Scientist: The target is an unannotated bacterial protein, possibly just one domain of it.

Target sequence: MTPTAENPPSNDDTLRPLGEAGTGERRPWGEFVILDDGPAAKVKRITVEPGQRLSYQSHDKRSEHWIVVEGTAIVTLNDVDHTVPAGRTIEIPVHTKHRVRNDSTAPVVFIEVQTGTYFGEDDIVRYEDDYGRAGS

Starting minibinder: RRSPAERRRMRRAERRFRREMRRAGPREFAEMLRRMSDEDIVAFVKYIRAGGAFDEFNERFLAQ

Here is the predicted structure of the unmutated complex.
């Protein structure tokens, strides 16, 4: 589903709500959609808009695997940058500081697979956040 | 428990995985992922996690 409130929108006059097939949220850097939430794993699709980055963060109760579908993600793990192009994956062990940024002019899309003992959105420590959420 | 439809999606995910492990590089794998519906992506992820194929998948596609 495309469009926008402030750009010349198509005259289809509908925007499909984010997360209609699953729960999702818009963020200033892009969006995520929860694709599956089970006891063994939680799966999200994450889109990072051109020039944006997520908070620098860690989790205490989960590890993550990211599978890049589109674009090239620059992934920082414990202050070391890794270039992860489409078709490649990267592992983020529990307690690892991590951040993704999109240095390009096209979206970056990846699948995030969470594994561990607890997948609540409150299991997060933010070290840096462009949008004022650090320290939560 | 999984429904019959979910089990069929898992068997399809397994066949897709085996095919990709025989021949795909990262570019071809990315193309496959871009064509998959969200439901097929979930089935694929569940297959590689639950089926014990995770180490083989990582060896092939993990960025270093």
């Amino acid at each position: 589903m495309t469009p926008t409130a402030e750009n010349p929108p198509s005259n289809d006059d509908t925007l499909r709500p984010l997360g209609e097939a699953g729960t999702g949220e818009r963020r200033p850097w892009g969006e995520f959609v929860i694709l599956d939430d089970g006891p063994a794993a939680k799966v999200k699709r994450i889109t990072v808009e051109p020039g944006q980055r997520l908070s620098y963060q860690s989790h205490d109760k989960r590890s993550e695997h990211w599978i890049v579908v589109e674009g090239t993600a620059i992934v920082t793990l414990n202050d070391v940058d890794h270039t992860v192009p489409a078709g490649r994956t990267i592992e983020i062990p529990v307690h690892t500081k991590h951040r993704v940024r999109n240095d390009s002019t096209a979206p970056v899309v990846f699948i995030e697979v969470q594994t561990g003992t607890y997948f609540g959105e409150d299991d997060i420590v933010r070290y840096e956040d462009d949008y004022g959420r650090a320290g939560s | 428990r999984r429904s019959p439809a979910e089990r069929r999606r898992m068997r399809r995910a397994e066949r897709r995985f085996r095919r990709e492990m025989r021949r795909a590089g990262p570019r071809e794998f990315a193309e496959m992922l871009r064509r998959m519906s969200d439901e097929d992506i979930v089935a694929f992820v569940k297959y590689i996690r639950a089926g014990g194929a995770f180490d083989e998948f990582n060896e092939r596609f993990l960025a270093q």

All structures and binding outcomes here come from computational prediction, with nothing measured experimentally.

What does F57L, in the binder's fourth helix, do?

Colleague: The predicted effect is positive. Leu57 rests against the target's Thr89, as Phe57 did. Binder Ile41 and Val45 gain contacts with target Leu35 and Val43, while binder Leu62 leaves target Glu91. A smaller hydrophobic side chain may let the helices settle better. This becomes the running best.

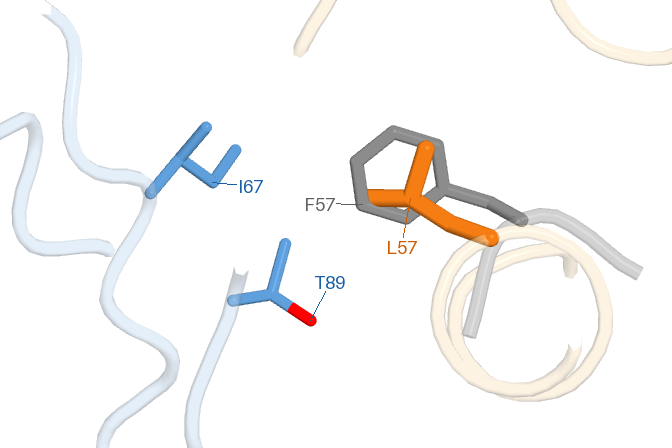
F57L near target Ile67 and Thr89, with the old side chain gray, the new one orange and target residues blue. In every panel, a dashed line is a polar contact in that particular model; the description keeps to bonds found in a majority of the models.

Scientist: And L57N at that same position?

Colleague: It is predicted to be strongly deleterious. Leucine's packing on target Thr89 gives way to a complex with no reliable placement. Asparagine is similar in size but polar, so hydrophobic character probably matters here. Leu57 stays.

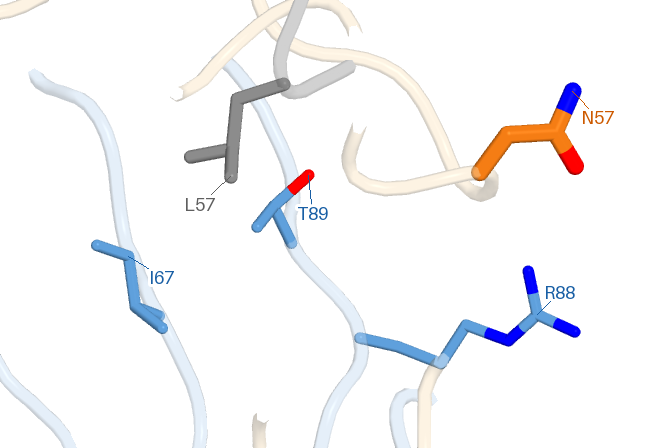
L57N overlaid on the earlier pose, near target Ile67, Arg88 and Thr89.

Scientist: What about its neighbor, with N58A?

Colleague: That has a large negative predicted effect. Asn58 hydrogen-bonds to the target's Thr89 and Glu91, whereas alanine makes no lasting contact, and binder Leu62 also loses target Ile90. Removing the amide plausibly loosens this end of the binder, so Asn58 remains.

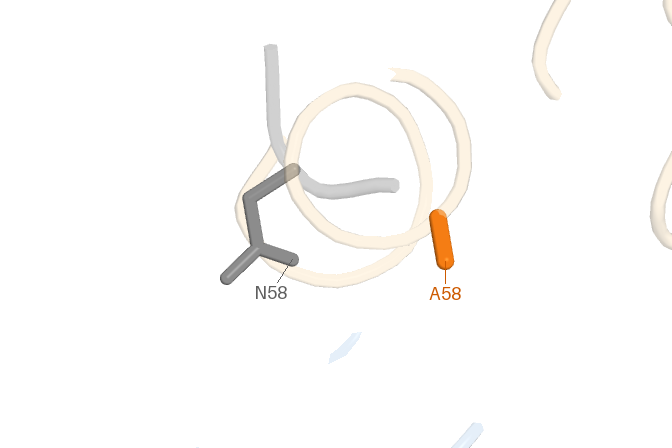
N58A with the old binder overlaid on the new pose and no target residue near enough to show.

Scientist: How does L33N fare in the second helix?

Colleague: It is predicted to be highly deleterious. Leu33 lies against Val69 on a target strand, and with asparagine the binder has no dependable pose. A polar amide likely makes a poor partner for that hydrophobic surface.

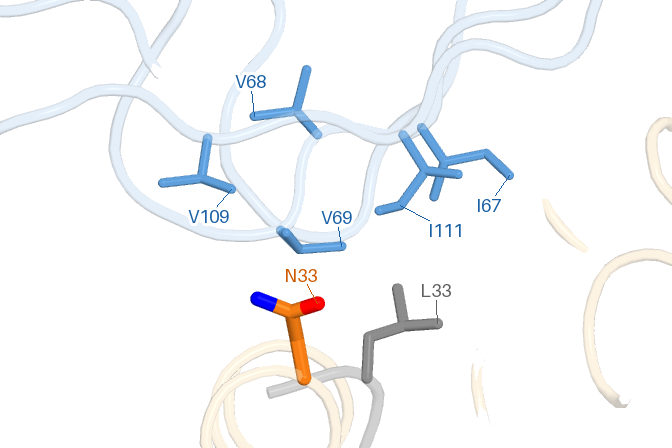
L33N near target Ile67, Val68, Val69, Val109 and Ile111.

Scientist: And A30P, one turn earlier?

Colleague: The predicted effect is strongly negative. Proline still touches the target's Ala86, as alanine did, but the pose moves. Binder Pro26 loses target Gly87 and Arg88, and target Ile67 trades binder Phe29 for Phe54. Proline lacks a backbone amide hydrogen and may distort this helix.

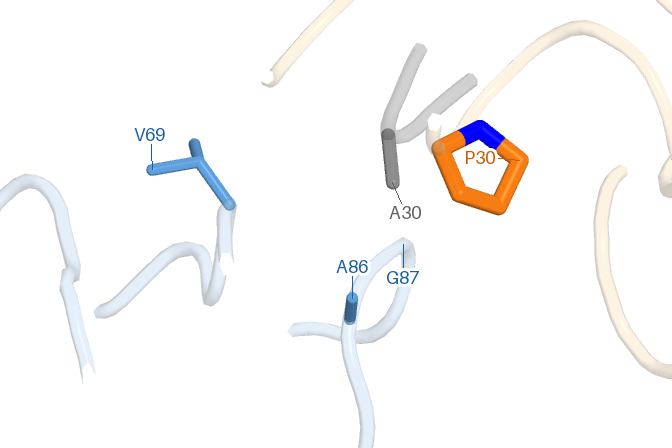
A30P near target Val69, Ala86 and Gly87.

Scientist: What happens with E39H in the third helix?

Colleague: This replacement is predicted to be deleterious. Glu39 has no persistent target contact, and histidine only grazes the target's Asp13 and Arg16. The contacts don't explain the decline.

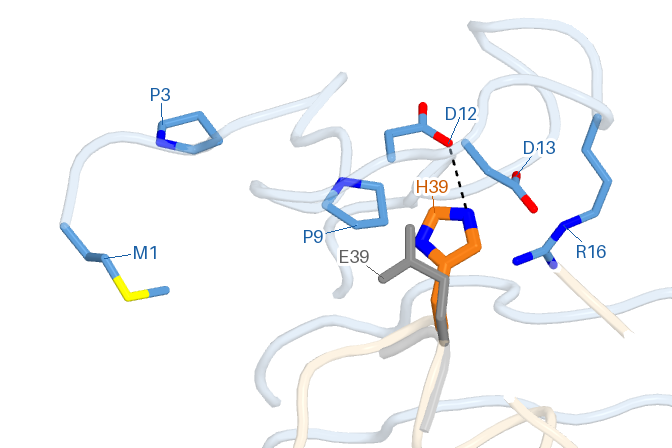
E39H near target Met1, Pro3, Pro9, Asp12, Asp13 and Arg16.

Scientist: Suppose R49L and N58A come together?

Colleague: The pair is predicted to be neutral. Arg49, in the third helix, touches the target's Ala40 and hydrogen-bonds to its backbone; leucine instead meets target Val113. Ala58 gives up asparagine's hydrogen bonds and just brushes target Glu91. Since N58A alone is so costly, the new hydrophobic contact may compensate. The running best still carries only F57L.

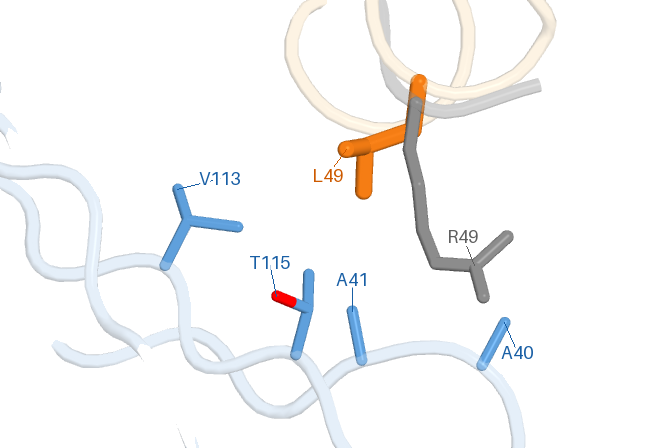
R49L near target Ala40, Ala41, Val113 and Thr115.

Scientist: What does F29D do in the second helix?

Colleague: Its predicted effect is very negative. Phe29 covers the target's Ile67 and Gly87, and with aspartate no convincing pose emerges. A short, charged side chain presumably cannot replace the ring, and would be costly to bury there.

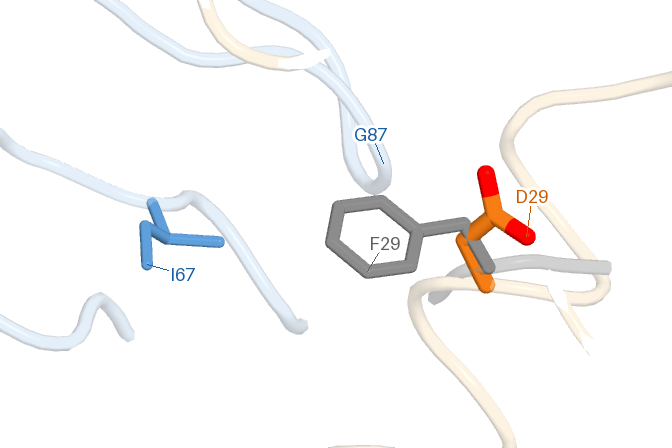
F29D near target Ile67 and Gly87.

Scientist: How about N58T with F61Y, both in the fourth helix?

Colleague: Together they are predicted to be deleterious. Thr58 touches the target's His65 and bonds to Thr89 through the backbone, but lacks asparagine's bond to Glu91. Tyr61 keeps phenylalanine's backbone pairing with target Thr89. Binder Val45 and Arg60 also lose target Val43 and Arg88. The missing Glu91 bond may matter, but this step cannot separate the replacements, and neither is kept.

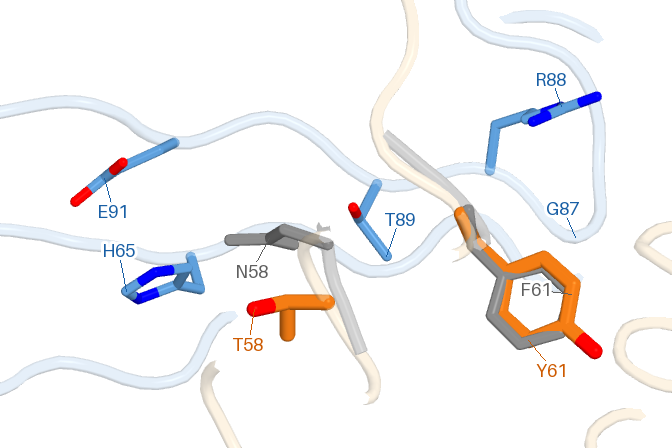
N58T and F61Y near target His65, Gly87, Arg88, Thr89 and Glu91.

Scientist: And A24G with L62R, both in binder loops?

Colleague: The combination is predicted to be beneficial. Position 24 has no stable target contact before or after. Leu62 lay against the target's Ile90, while Arg62 forms a salt bridge with Glu91 and a backbone hydrogen bond to Arg88, which binder Arg60 loses. Charge pairing is a plausible reason, though the glycine could contribute. Both join the running best.

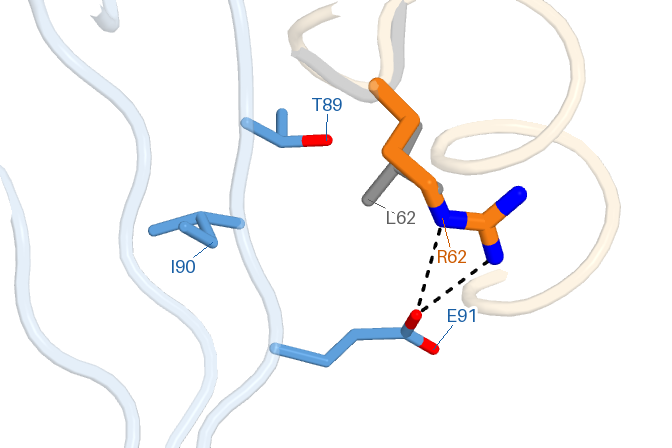
L62R near target Thr89, Ile90 and Glu91.

Scientist: Back at position 57, what does L57H give?

Colleague: A large negative effect is predicted. Leu57 now only skims the target's Ile67 and Thr89, yet histidine leaves the binder's placement uncertain. As with asparagine, polarity seems unwelcome, perhaps because leucine also supports the binder's own fold.

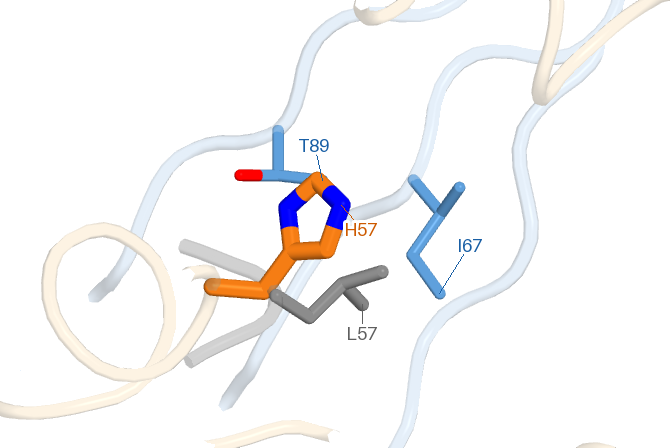
L57H overlaid on the earlier pose, near target Ile67 and Thr89.

Scientist: What about A30D together with L57A?

Colleague: They are predicted to be severely deleterious. Ala30 sat against the target's Ala86, and Leu57 lightly touched Ile67 and Thr89; the variant has no trustworthy pose. Either a charge in a snug spot or the loss of hydrophobic bulk could be responsible.

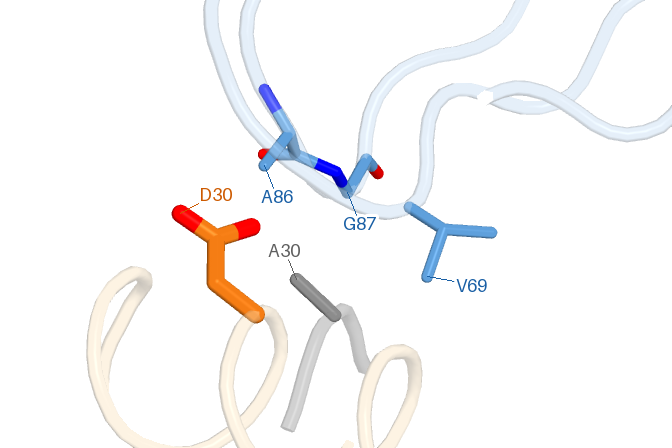
A30D overlaid on the earlier pose, near target Val69, Ala86 and Gly87.

Scientist: And D38R in the third helix?

Colleague: The predicted effect is sharply negative. Asp38 forms salt bridges with the target's Arg16 and Arg45 and touches Leu35. With arginine the complex is no longer well defined, probably because charge reversal turns attraction into repulsion.

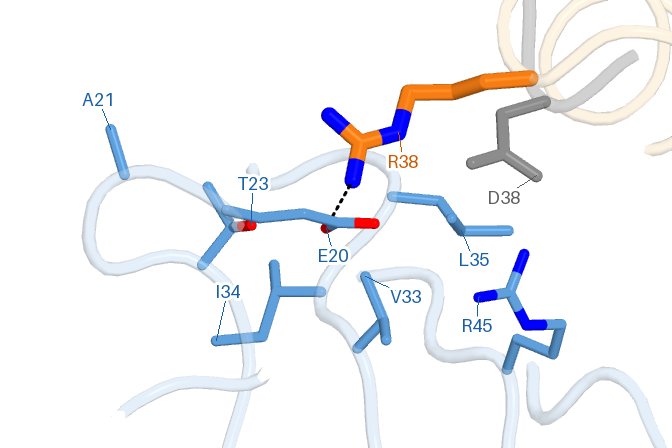
D38R near target Glu20, Ala21, Thr23, Val33, Ile34, Leu35 and Arg45.

Scientist: How does L33R with L57M turn out?

Colleague: That step is predicted to be strongly deleterious. No reliable pose remains to preserve Leu33's packing on target Val69 or Leu57's light contacts. Arginine on a hydrophobic patch is the likelier cause, given L33N, but methionine is not assessed alone.

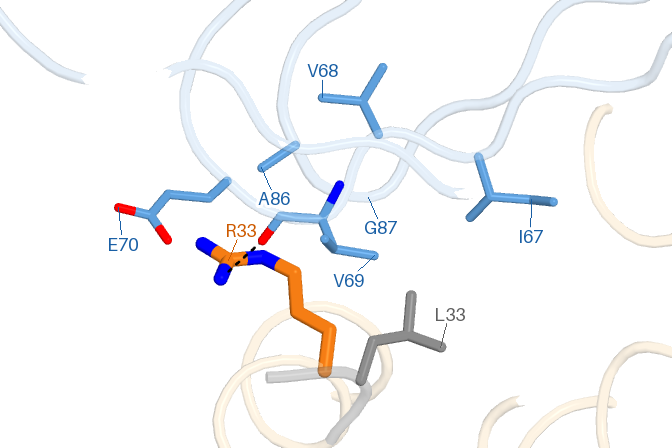
L33R near target Ile67, Val68, Val69, Glu70, Ala86 and Gly87.

Scientist: What about I41L in the third helix?

Colleague: It is predicted to be neutral. Ile41 touches the target's Leu35 and Ile111, and leucine retains only Ile111. This patch appears to accept either hydrophobic shape. The running best keeps isoleucine.

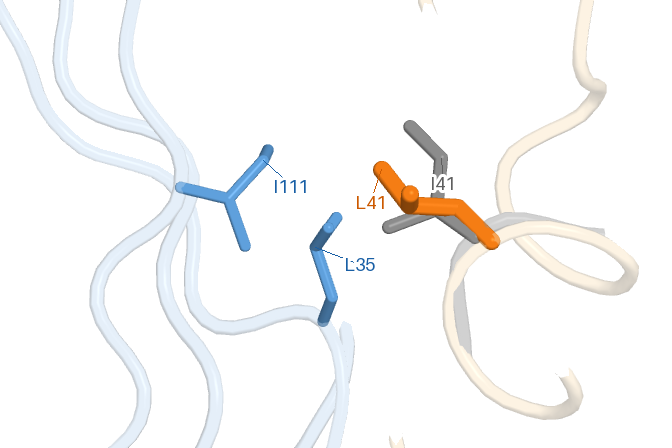
I41L near target Leu35 and Ile111.

Scientist: And E20V in the binder's first helix?

Colleague: Here the predicted effect is positive. Neither glutamate nor valine has a steady contact with the target. Elsewhere, binder Arg49 gains target Ala41, Leu57 settles onto Thr89, and Arg60 regains its backbone bond to Arg88. Binder Asp55 is no longer close to the like-charged target Glu91, though Asn58 loses its bond to Thr89. Any benefit seems indirect, and the contacts don't show how it arises. Val20 enters the running best.

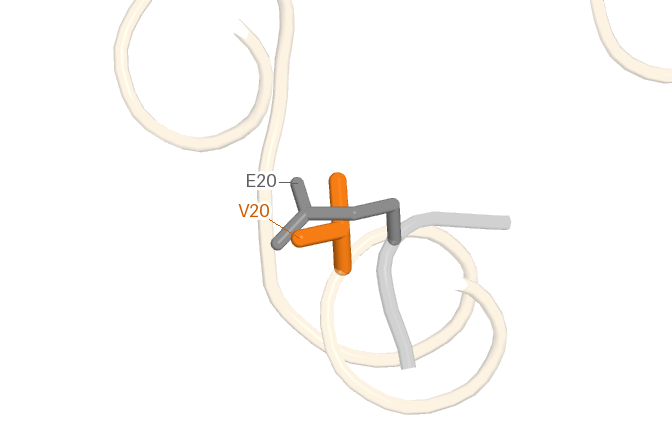
E20V, with no target residue near enough to show.

Scientist: What does F29N do?

Colleague: It is predicted to be highly deleterious. Phenylalanine's packing on the target's Ile67 and Gly87 shrinks to a faint touch on Gly87. Binder Asn58 switches its hydrogen bond from target Glu91 to Thr89, and Arg60 loses target Arg88. Neutral asparagine fares poorly, as aspartate does, suggesting that the large hydrophobic ring is what matters.

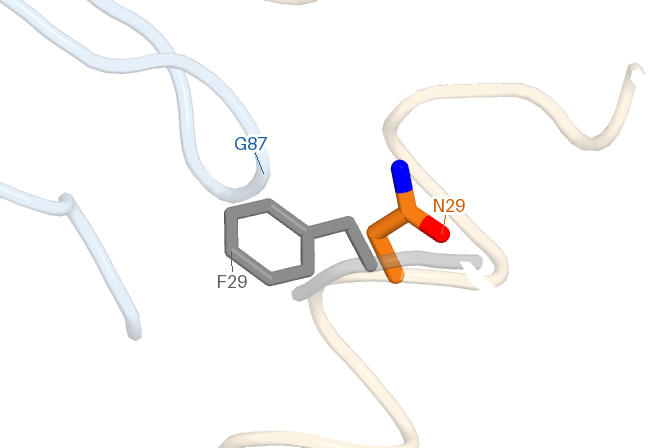
F29N near target Gly87, with the old binder overlaid on the new pose.

Scientist: Which design comes out best overall?

Colleague: The one carrying E20V, A24G, F57L and L62R. Its predicted binding is far better than the starting design's, and its interface is modelled with confidence.

Final sequence: RRSPAERRRMRRAERRFRRVMRRGGPREFAEMLRRMSDEDIVAFVKYIRAGGAFDELNERFRAQ

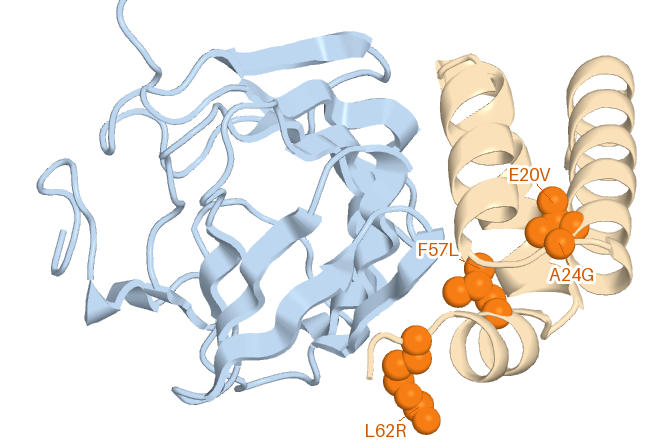
The final complex, with the target pale blue, the binder pale orange and side chains that differ from the start as orange spheres.

Scientist: So what does this target want from a binder?

Colleague: The predictions favor hydrophobic side chains against its strands: binder Phe29 on target Ile67 and Gly87, Leu33 on Val69, isoleucine or leucine at 41 on Ile111, and Leu57 on Thr89. Small Ala30 suits the target's Ala86 loop.

Among polar contacts, they favor acidic binder Asp38 facing target Arg45, and Asn58 bonding to target Glu91, although losing that amide is tolerated alongside Leu49. The binder's tail pairs through its backbone with target Arg88 and Thr89. Arg62 fits there, but its salt bridge is absent from the final model.

The replacements to avoid, by these predictions, are polar side chains at binder positions 29, 33 and 57, proline at 30, and a positive charge at 38.